# Fitting a helical minibinder to a Flavobacterium DUF3347 protein

The surface this binder covers is mostly helical, with exposed aromatic and aliphatic side chains alongside charged ones. It belongs to a DUF3347 domain-containing protein from Flavobacterium, and the binder lays two helices across it. All structures and binding effects described here are inferred by computation, and none is measured.

Target: MKFLYTLSFSILSLTLTAQTTEDNSSKKAVEESTYEKDFEQLKELHIAYENSEDRVKHLKLMDDFYDKIKELRKMRDAIGNDVNATLEWIKNNLDKTQFTSYEEAKKEWDNIQTVGMTSFMKNQEYFNFMQKCLLKYGPDILRKVMEEAIPNPYTDF

Starting binder, 63 residues: MKYSEKWFELLDEILRLLKKAEKPPDDTSPDELPEPKAQIALLWFQLGNTMYDARRKKKEEEE

Predicted structure:
């Protein structure tokens, strides 16, 4: 984390001091974006995304799904970030969940993925800007934006 | 380990794939390499799940 933070500072310093006045692109673009401008724009887009209809629906489906996993922390320790491992873990640990069958869990999981993909596709402006910031500043800007964004009431329990 | 470690692992992989998509594809087959774009979308998904889990863990600790 600290090295990513340091790398972001280096990139920001390099771009900030490159060309500040009206050289050859002052008319082509509004003042080139700085870290501070990009951070605020990303935060605004993040808040708008988190409050969008499909995202709110997606978050609620996730809440309902994970509420049925009694030992959620143990599942996360076992599977990490592998999407397919979620269903496989549930299949092998059904008794640690409130699902009545693997097929029930799979149906709910597939619905979550469908709604999540719809949300992703409808919010391409946000994700495109996020990818731009990731390339320009590294991962830490994304973490800081998400930590500073006020949690949506639907995401707090 | 904590969720933040997996968060950065996912972001590093997304960044890696974004740079791989920049390689000289010659554009002869931009859609012929759906793997990078589909993988990137999937990783953004997984990142969202990881962030969701971190927020959920905070809720549980407030108890």
């Amino acid at each position: 984390m600290k090295f990513l933070y340091t790398l972001s500072f280096s990139i920001l310093s390099l771009t900030l001091t490159a060309q500040t006045t009206e050289d050859n692109s002052s008319k082509k673009a509004v003042e080139e974006s700085t870290y501070e401008k990009d951070f605020e724009q990303l935060k605004e887009l993040h808040i708008a995304y988190e409050n969008s209809e499909d995202r709110v629906k997606h978050l609620k489906l996730m809440d309902d799904f994970y509420d049925k996993i009694k030992e959620l922390r143990k599942m996360r320790d076992a599977i990490g970030n592998d999407v397919n491992a979620t269903l496989e873990w549930i299949k092998n640990n059904l008794d640690k969940t409130q699902f009545t069958s693997y097929e029930e869990a799979k149906k709910e999981w597939d619905n979550i993925q469908t709604v999540g993909m719809t949300s992703f596709m409808k919010n391409q402006e946000y994700f495109n800007f996020m990818q731009k910031c990731l390339l320009k500043y590294g991962p830490d800007i994304l973490r800081k934006v998400m930590e500073e964004a006020i949690p949506n009431p639907y995401t707090d329990f | 380990m904590k969720y933040s470690e997996k968060w950065f692992e996912l972001l590093d992989e997304i960044l890696r794939l974004l740079k791989k998509a920049e390689k000289p594809p010659d554009d002869t087959s931009p859609d012929e390499l759906p793997e990078p774009k589909a993988q990137i979308a999937l990783l953004w998904f997984q990142l969202g799940n990881t962030m969701y889990d971190a927020r959920r863990k905070k809720k549980e600790e407030e108890e």

Each candidate mutates the incumbent, the best design so far, and is compared with it.

## 1. Y3L/L11A/R56M

In the binder's first helix, Y3 has no steady partner and L11 rests on target P139 and L142. In the second, R56 forms salt bridges with target D63 and D67 and lies against Y66. The modelled interface deteriorates, and no reliable pose emerges. Lost bulk or lost charge could explain this, but the effects cannot be separated.

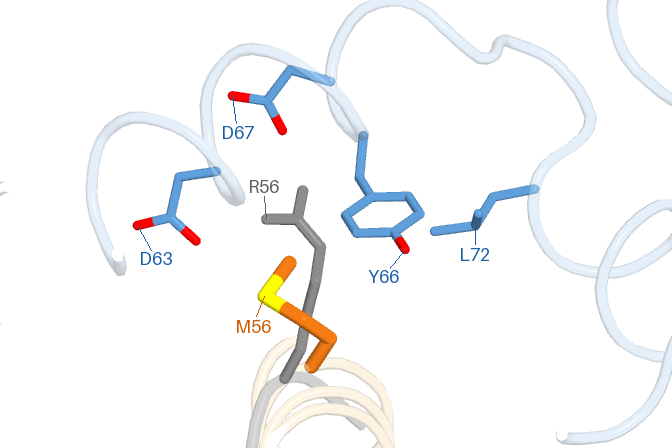
R56M beside target D63, Y66, D67 and L72, with the old side chain gray, the new one orange and target residues blue. Each close-up shows one of several predicted models, with close polar atoms joined by dashes; the text counts only contacts that most of the models share.

## 2. L18V

Binder L18, in the first helix, touches target Q131 and L135. The prediction is essentially unchanged, so the incumbent stays. Valine reaches both partners, suggesting that leucine's length is dispensable.

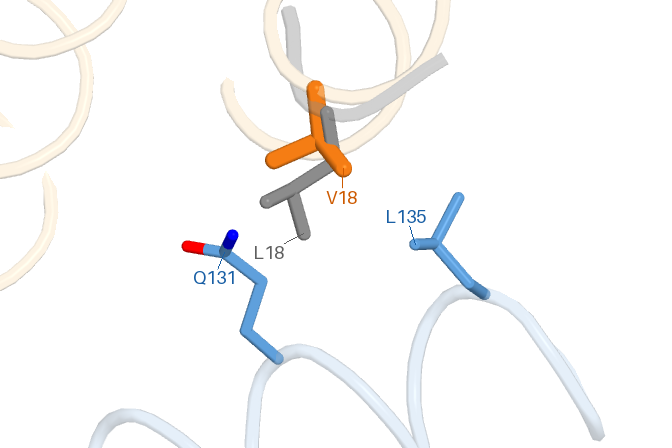
L18V near target Q131 and L135, with the old binder superposed on the new pose.

## 3. R56Y/K59R

Binder R56 pairs with target D63 and D67, while K59 only grazes D156. This candidate comes out behind in the prediction, without a dependable pose. K59R conserves charge, so suspicion falls on the lost R56 salt bridges, though neither mutation is isolated.

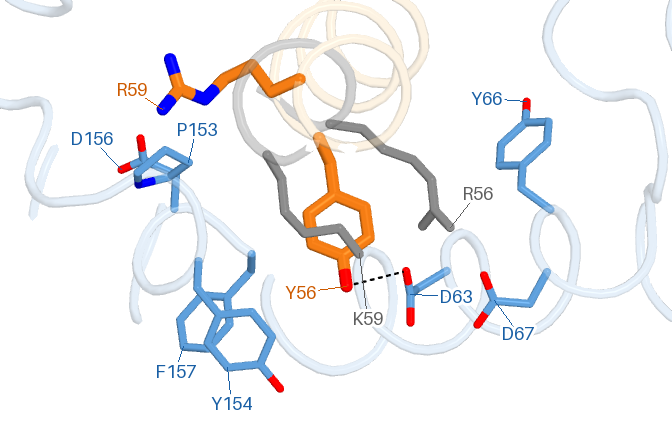
R56Y/K59R with target D63, Y66, D67 and D156.

## 4. E22L

Binder E22, in the first helix, brushes target L135. With leucine there, the modelled interface deteriorates sharply and the binder has no convincing placement. So marginal a contact does not explain the loss.

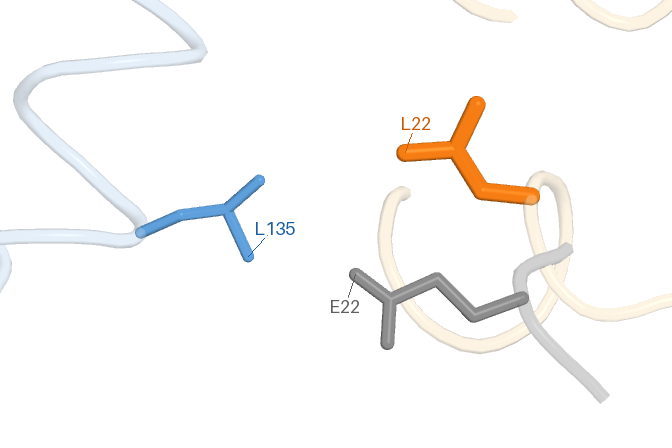
E22L near target L135, with the variant superposed on the earlier pose.

## 5. I40Q/F45V/K57R

Along the binder's second helix, I40 skims target Q131, F45 lies on Q113, G116 and M117, and K57 has no regular partner. The result is a predicted tie, and the incumbent stands.

In a shifted pose, Q40 still skims Q131, V45 meets G116, M117 and F120, and R57 approaches the like-charged target R76. New hydrogen bonds to target R55 and H58 may offset lost contacts, including binder W44's hydrogen bond to Q131.

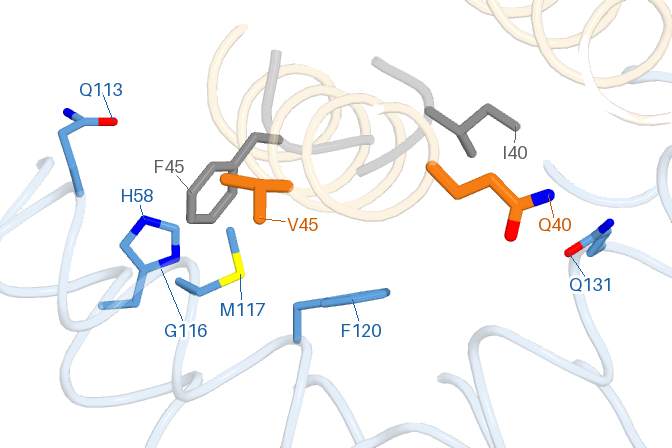
F45V and I40Q with target Q113, G116, M117, F120 and Q131.

## 6. L11F/F45Q/K59L

Binder L11 sits on target P139 and L142, F45 covers the patch around M117, and K59 just reaches D156. The candidate falls behind in the prediction, and its placement is uncertain. Crowding at 11 or polarity at 45 are plausible causes.

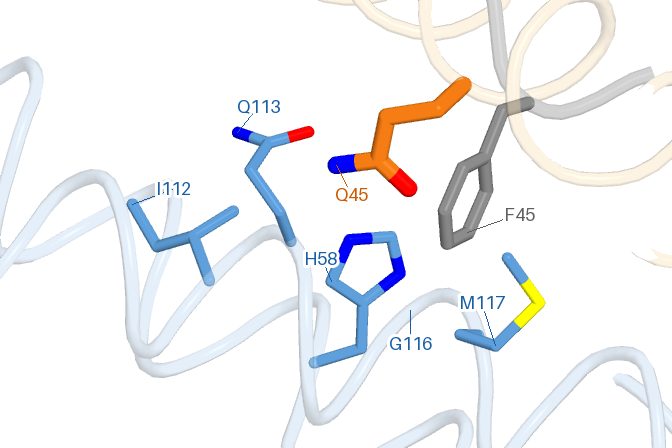
F45Q beside target Q113, G116 and M117.

## 7. K19L/Q46D

Binder K19, in the first helix, grazes target L135, and Q46, in the second, has no stable partner. The modelled interface deteriorates badly, leaving no trustworthy pose. The old contacts offer little explanation, although both mutations make the binder more negative.

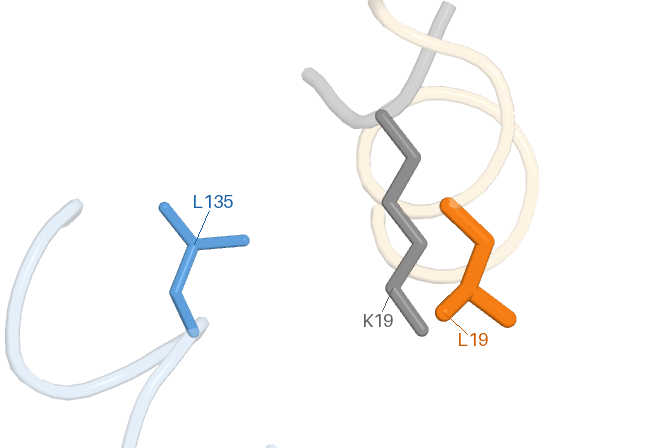
K19L near target L135, with the variant superposed on the earlier pose.

## 8. L11M/F45A/E60T

Binder L11 contacts target P139 and L142, F45 lies over G116 and M117, and E60 lightly touches L72 and R73. This combination comes out far behind in the prediction and cannot be placed reliably. Alanine may leave the M117 patch uncovered, but the other mutations could also contribute.

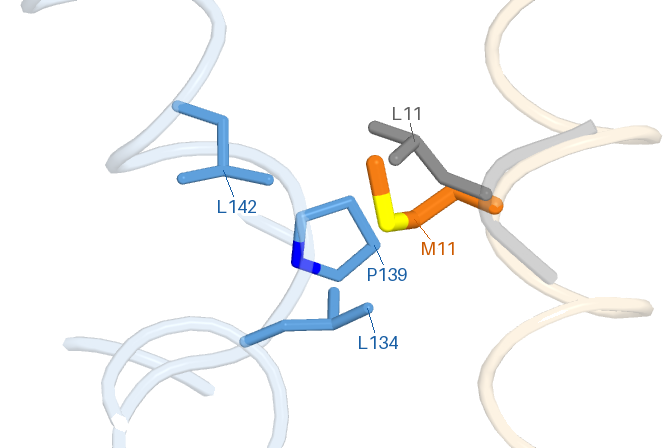
L11M with target L134, P139 and L142, with the variant superposed on the earlier pose.

## 9. W44M

Binder W44, in the second helix, spans target F120, F127, M130, Q131, L134 and L142 and hydrogen-bonds to Q131. The modelled interface holds level, and the mutation is not adopted.

Methionine keeps F120, F127, M130 and Q131 but gives up the leucines and the hydrogen bond. The pose shifts, bringing binder Y3 onto target M146. Despite its many contacts, the indole appears replaceable.

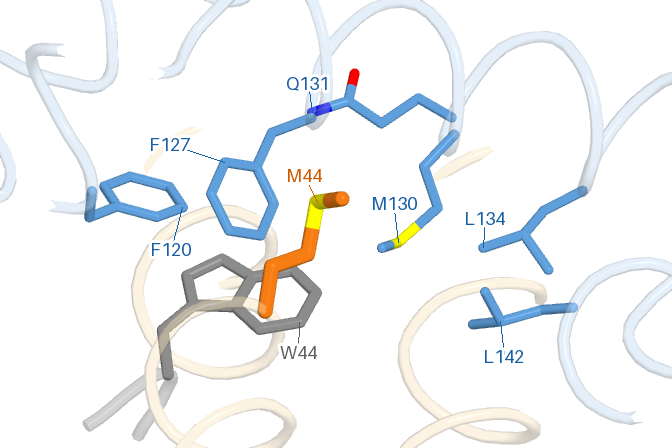
W44M among target F120, F127, M130, Q131, L134 and L142.

## 10. D53F

Binder D53, in the second helix, forms a salt bridge with target R76. The modelled interface improves, and this candidate becomes the incumbent.

F53 lies against target Y66, L72 and R76, so burying nonpolar surface probably outweighs an exposed ion pair. The pose also shifts: binder S4 and N49 reach target F157 and V83, while W44 leaves L134 and L142 and A41 leaves F120.

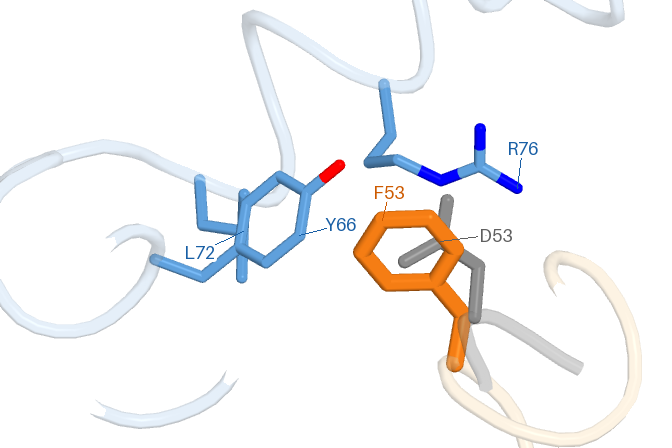
D53F against target Y66, L72 and R76.

## 11. Y52H/A54D

Binder Y52, in the second helix, nestles against target M62, D63 and Y66, hydrogen-bonding to D63 and the local backbone. A54 brushes target P153. The pair lands far behind in the prediction, with no credible pose. Histidine may fill the tyrosine's site poorly, and aspartate adds charge beside a nonpolar proline.

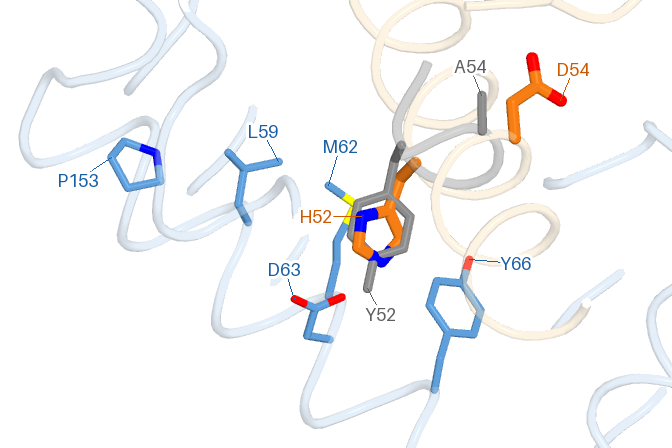
Y52H/A54D with target L59, M62, D63, Y66 and P153.

## 12. L18W/W44H/K57D

Binder L18 touches target Q131 and L135, W44 contacts F127, M130 and Q131, and K57 now pairs with D156. The modelled interface deteriorates severely.

In a shifted pose, W18 trades L135 for L134, H44 meets only F120 and F127, and D57 pairs with target R76. The Q131 hydrogen bond goes, as does binder I14's contact with L134. The bulky W18 may displace the first helix, though its share is unresolved.

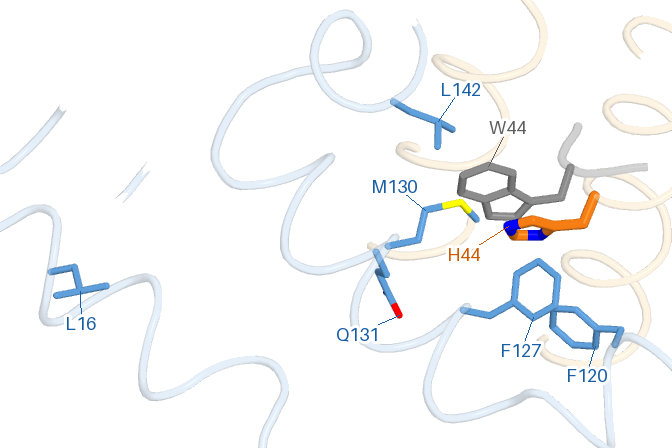
W44H with target F120, F127, M130 and Q131.

## 13. L18A

Binder L18 again starts against target Q131 and L135. The candidate draws level in the prediction and is not kept. Alanine still touches both, although binder W44 loses its hydrogen bond to Q131. As with valine, a smaller side chain seems sufficient.

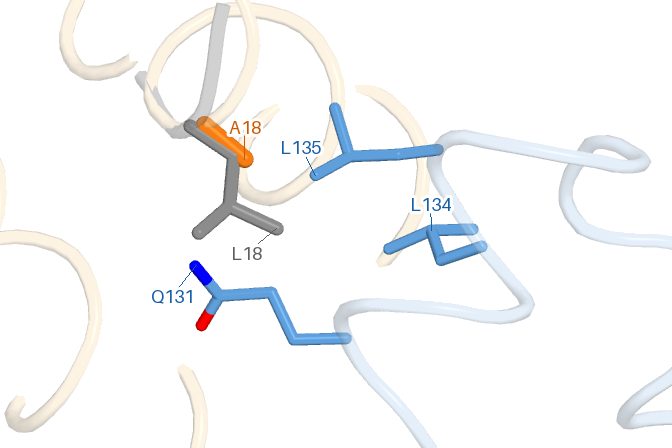
L18A beside target Q131, L134 and L135.

## 14. K6Y/A21V

In the binder's first helix, K6 touches target loop residue N81, and A21 has no consistent partner. The pair comes out ahead in the prediction, and both mutations are carried forward.

Y6 stays on N81, V21 remains without a steady contact, and binder A41 regains target F120. A ring may offer N81 a broader surface, but credit cannot be assigned to either mutation alone.

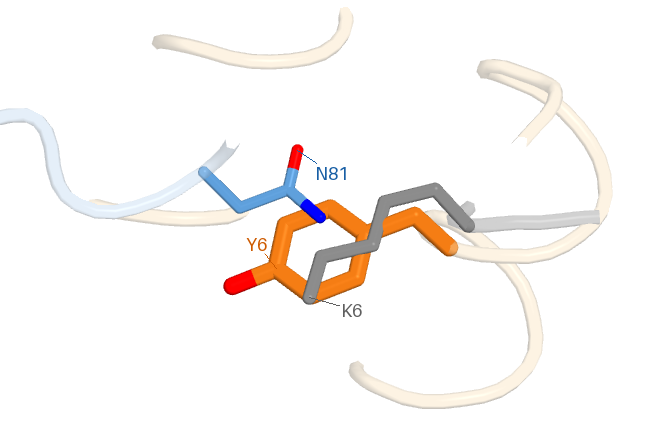
K6Y beside target N81.

## 15. M1F/W44K/F45M

Binder M1, in the N-terminal loop, has no lasting contact. W44 touches target F120, F127, M130 and Q131, and F45 covers G116, M117 and F120. The modelled interface improves, and all three mutations enter the incumbent.

F1 joins Y6 at target N81, and M45 retains M117 and F120. K44 lies along F120 and F127 and keeps a hydrogen bond to Q131, plausibly combining a greasy stem with a polar tip. Binder Y3 and the G48 backbone gain hydrogen bonds to target R76 and R55, respectively, while N49 leaves V83. The gain belongs to the set.

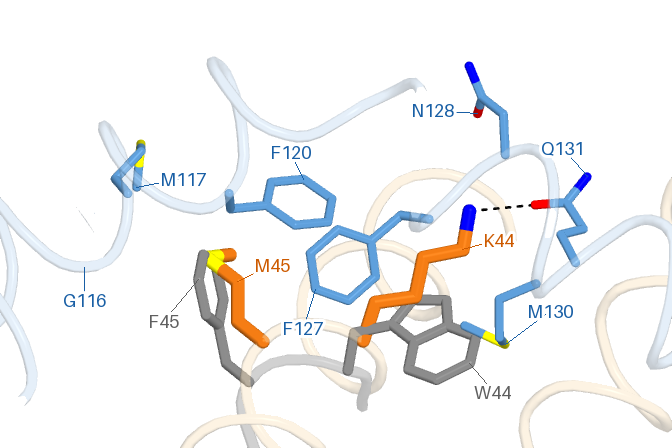
W44K/F45M with target M117, F120, F127 and Q131.

## 16. F1H/E61Y

Binder F1 rests on target N81, and E61, late in the second helix, has no steady partner. In the prediction, this candidate trails by a wide margin.

H1 instead hydrogen-bonds to target D156, and Y61 just reaches Y154. Binder I14 and K58 lose target L134 and T155, and Y52 loses its bond to the M62 backbone. New contacts from binder L11 and M51 apparently fail to compensate.

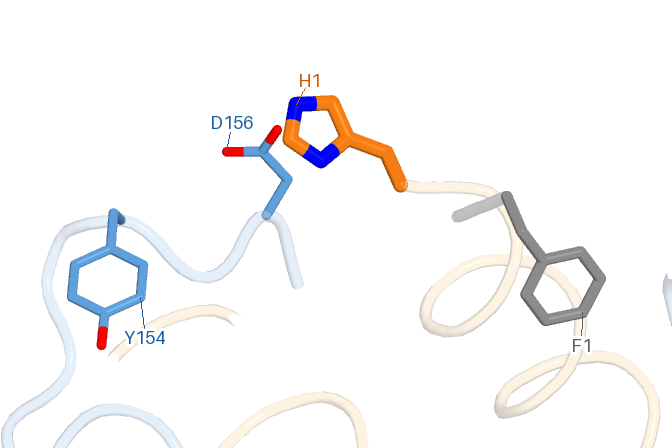
F1H and target Y154 and D156, with the old binder superposed on the new pose.

## 17. Y52H

Binder Y52 contacts target L59, M62, D63 and Y66 and hydrogen-bonds to D63 and the backbone of M62 and D63. The modelled interface deteriorates, so tyrosine stays.

Histidine keeps L59, M62 and a bond to D63, but loses Y66 and the backbone bonds. Tyrosine's larger ring and longer reach probably matter, which may also account for part of candidate 11's loss.

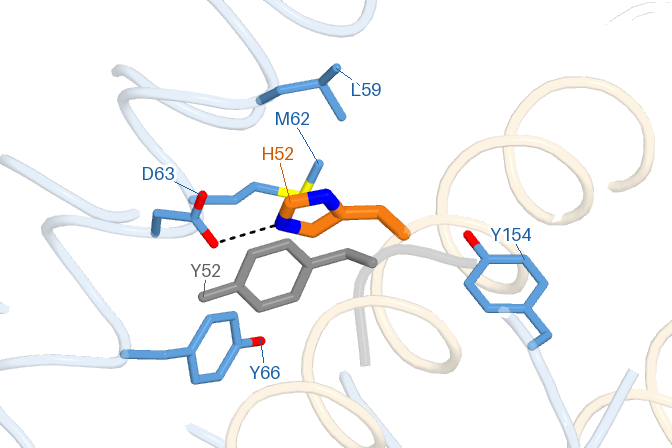
Y52H against target L59, M62, D63 and Y66.

## What the target wants

The best design is candidate 15, carrying M1F/K6Y/A21V/W44K/F45M/D53F. It comes out far ahead of the start in the prediction, with a confidently modelled interface.

Final binder: FKYSEYWFELLDEILRLLKKVEKPPDDTSPDELPEPKAQIALLKMQLGNTMYFARRKKKEEEE

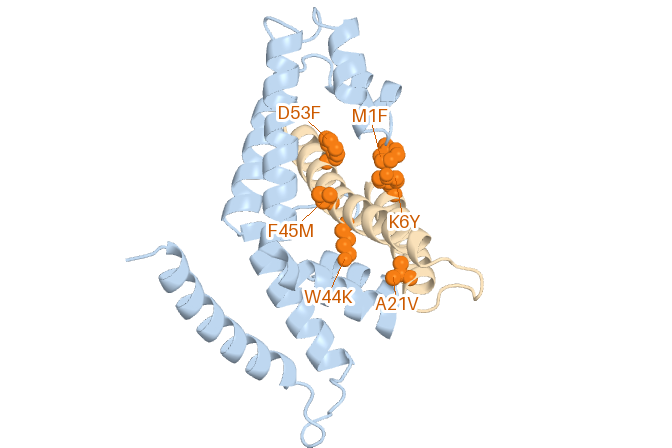
The final complex, with the target pale blue, the binder pale orange and side chains differing from the start as orange spheres.

The predictions favor aromatics around target Y66: tyrosine at binder 52 for packing and hydrogen bonds, and phenylalanine at 53. These have the clearest single-mutation support. Arginine at binder 56 complements target D63 and D67, and both candidates replacing it fall behind, albeit with other mutations present.

On the first helix, binder W7, F8, L11, I14 and L15 cover the nonpolar strip of target L134, L135, P139, L142 and M146. Only L11 among them is varied, always in losing combinations, so leucine remains the cautious choice. Position 18 tolerates smaller aliphatic residues, and rings at 1 and 6, beside target N81, feature in winning combinations.

Near target F120 and F127, binder 44 accepts tryptophan, methionine or lysine, while 45 seems to suit a nonpolar side chain larger than alanine. The predictions argue against histidine at 52 and leucine at 22, and the latter warns that even a marginal contact may not be free to change.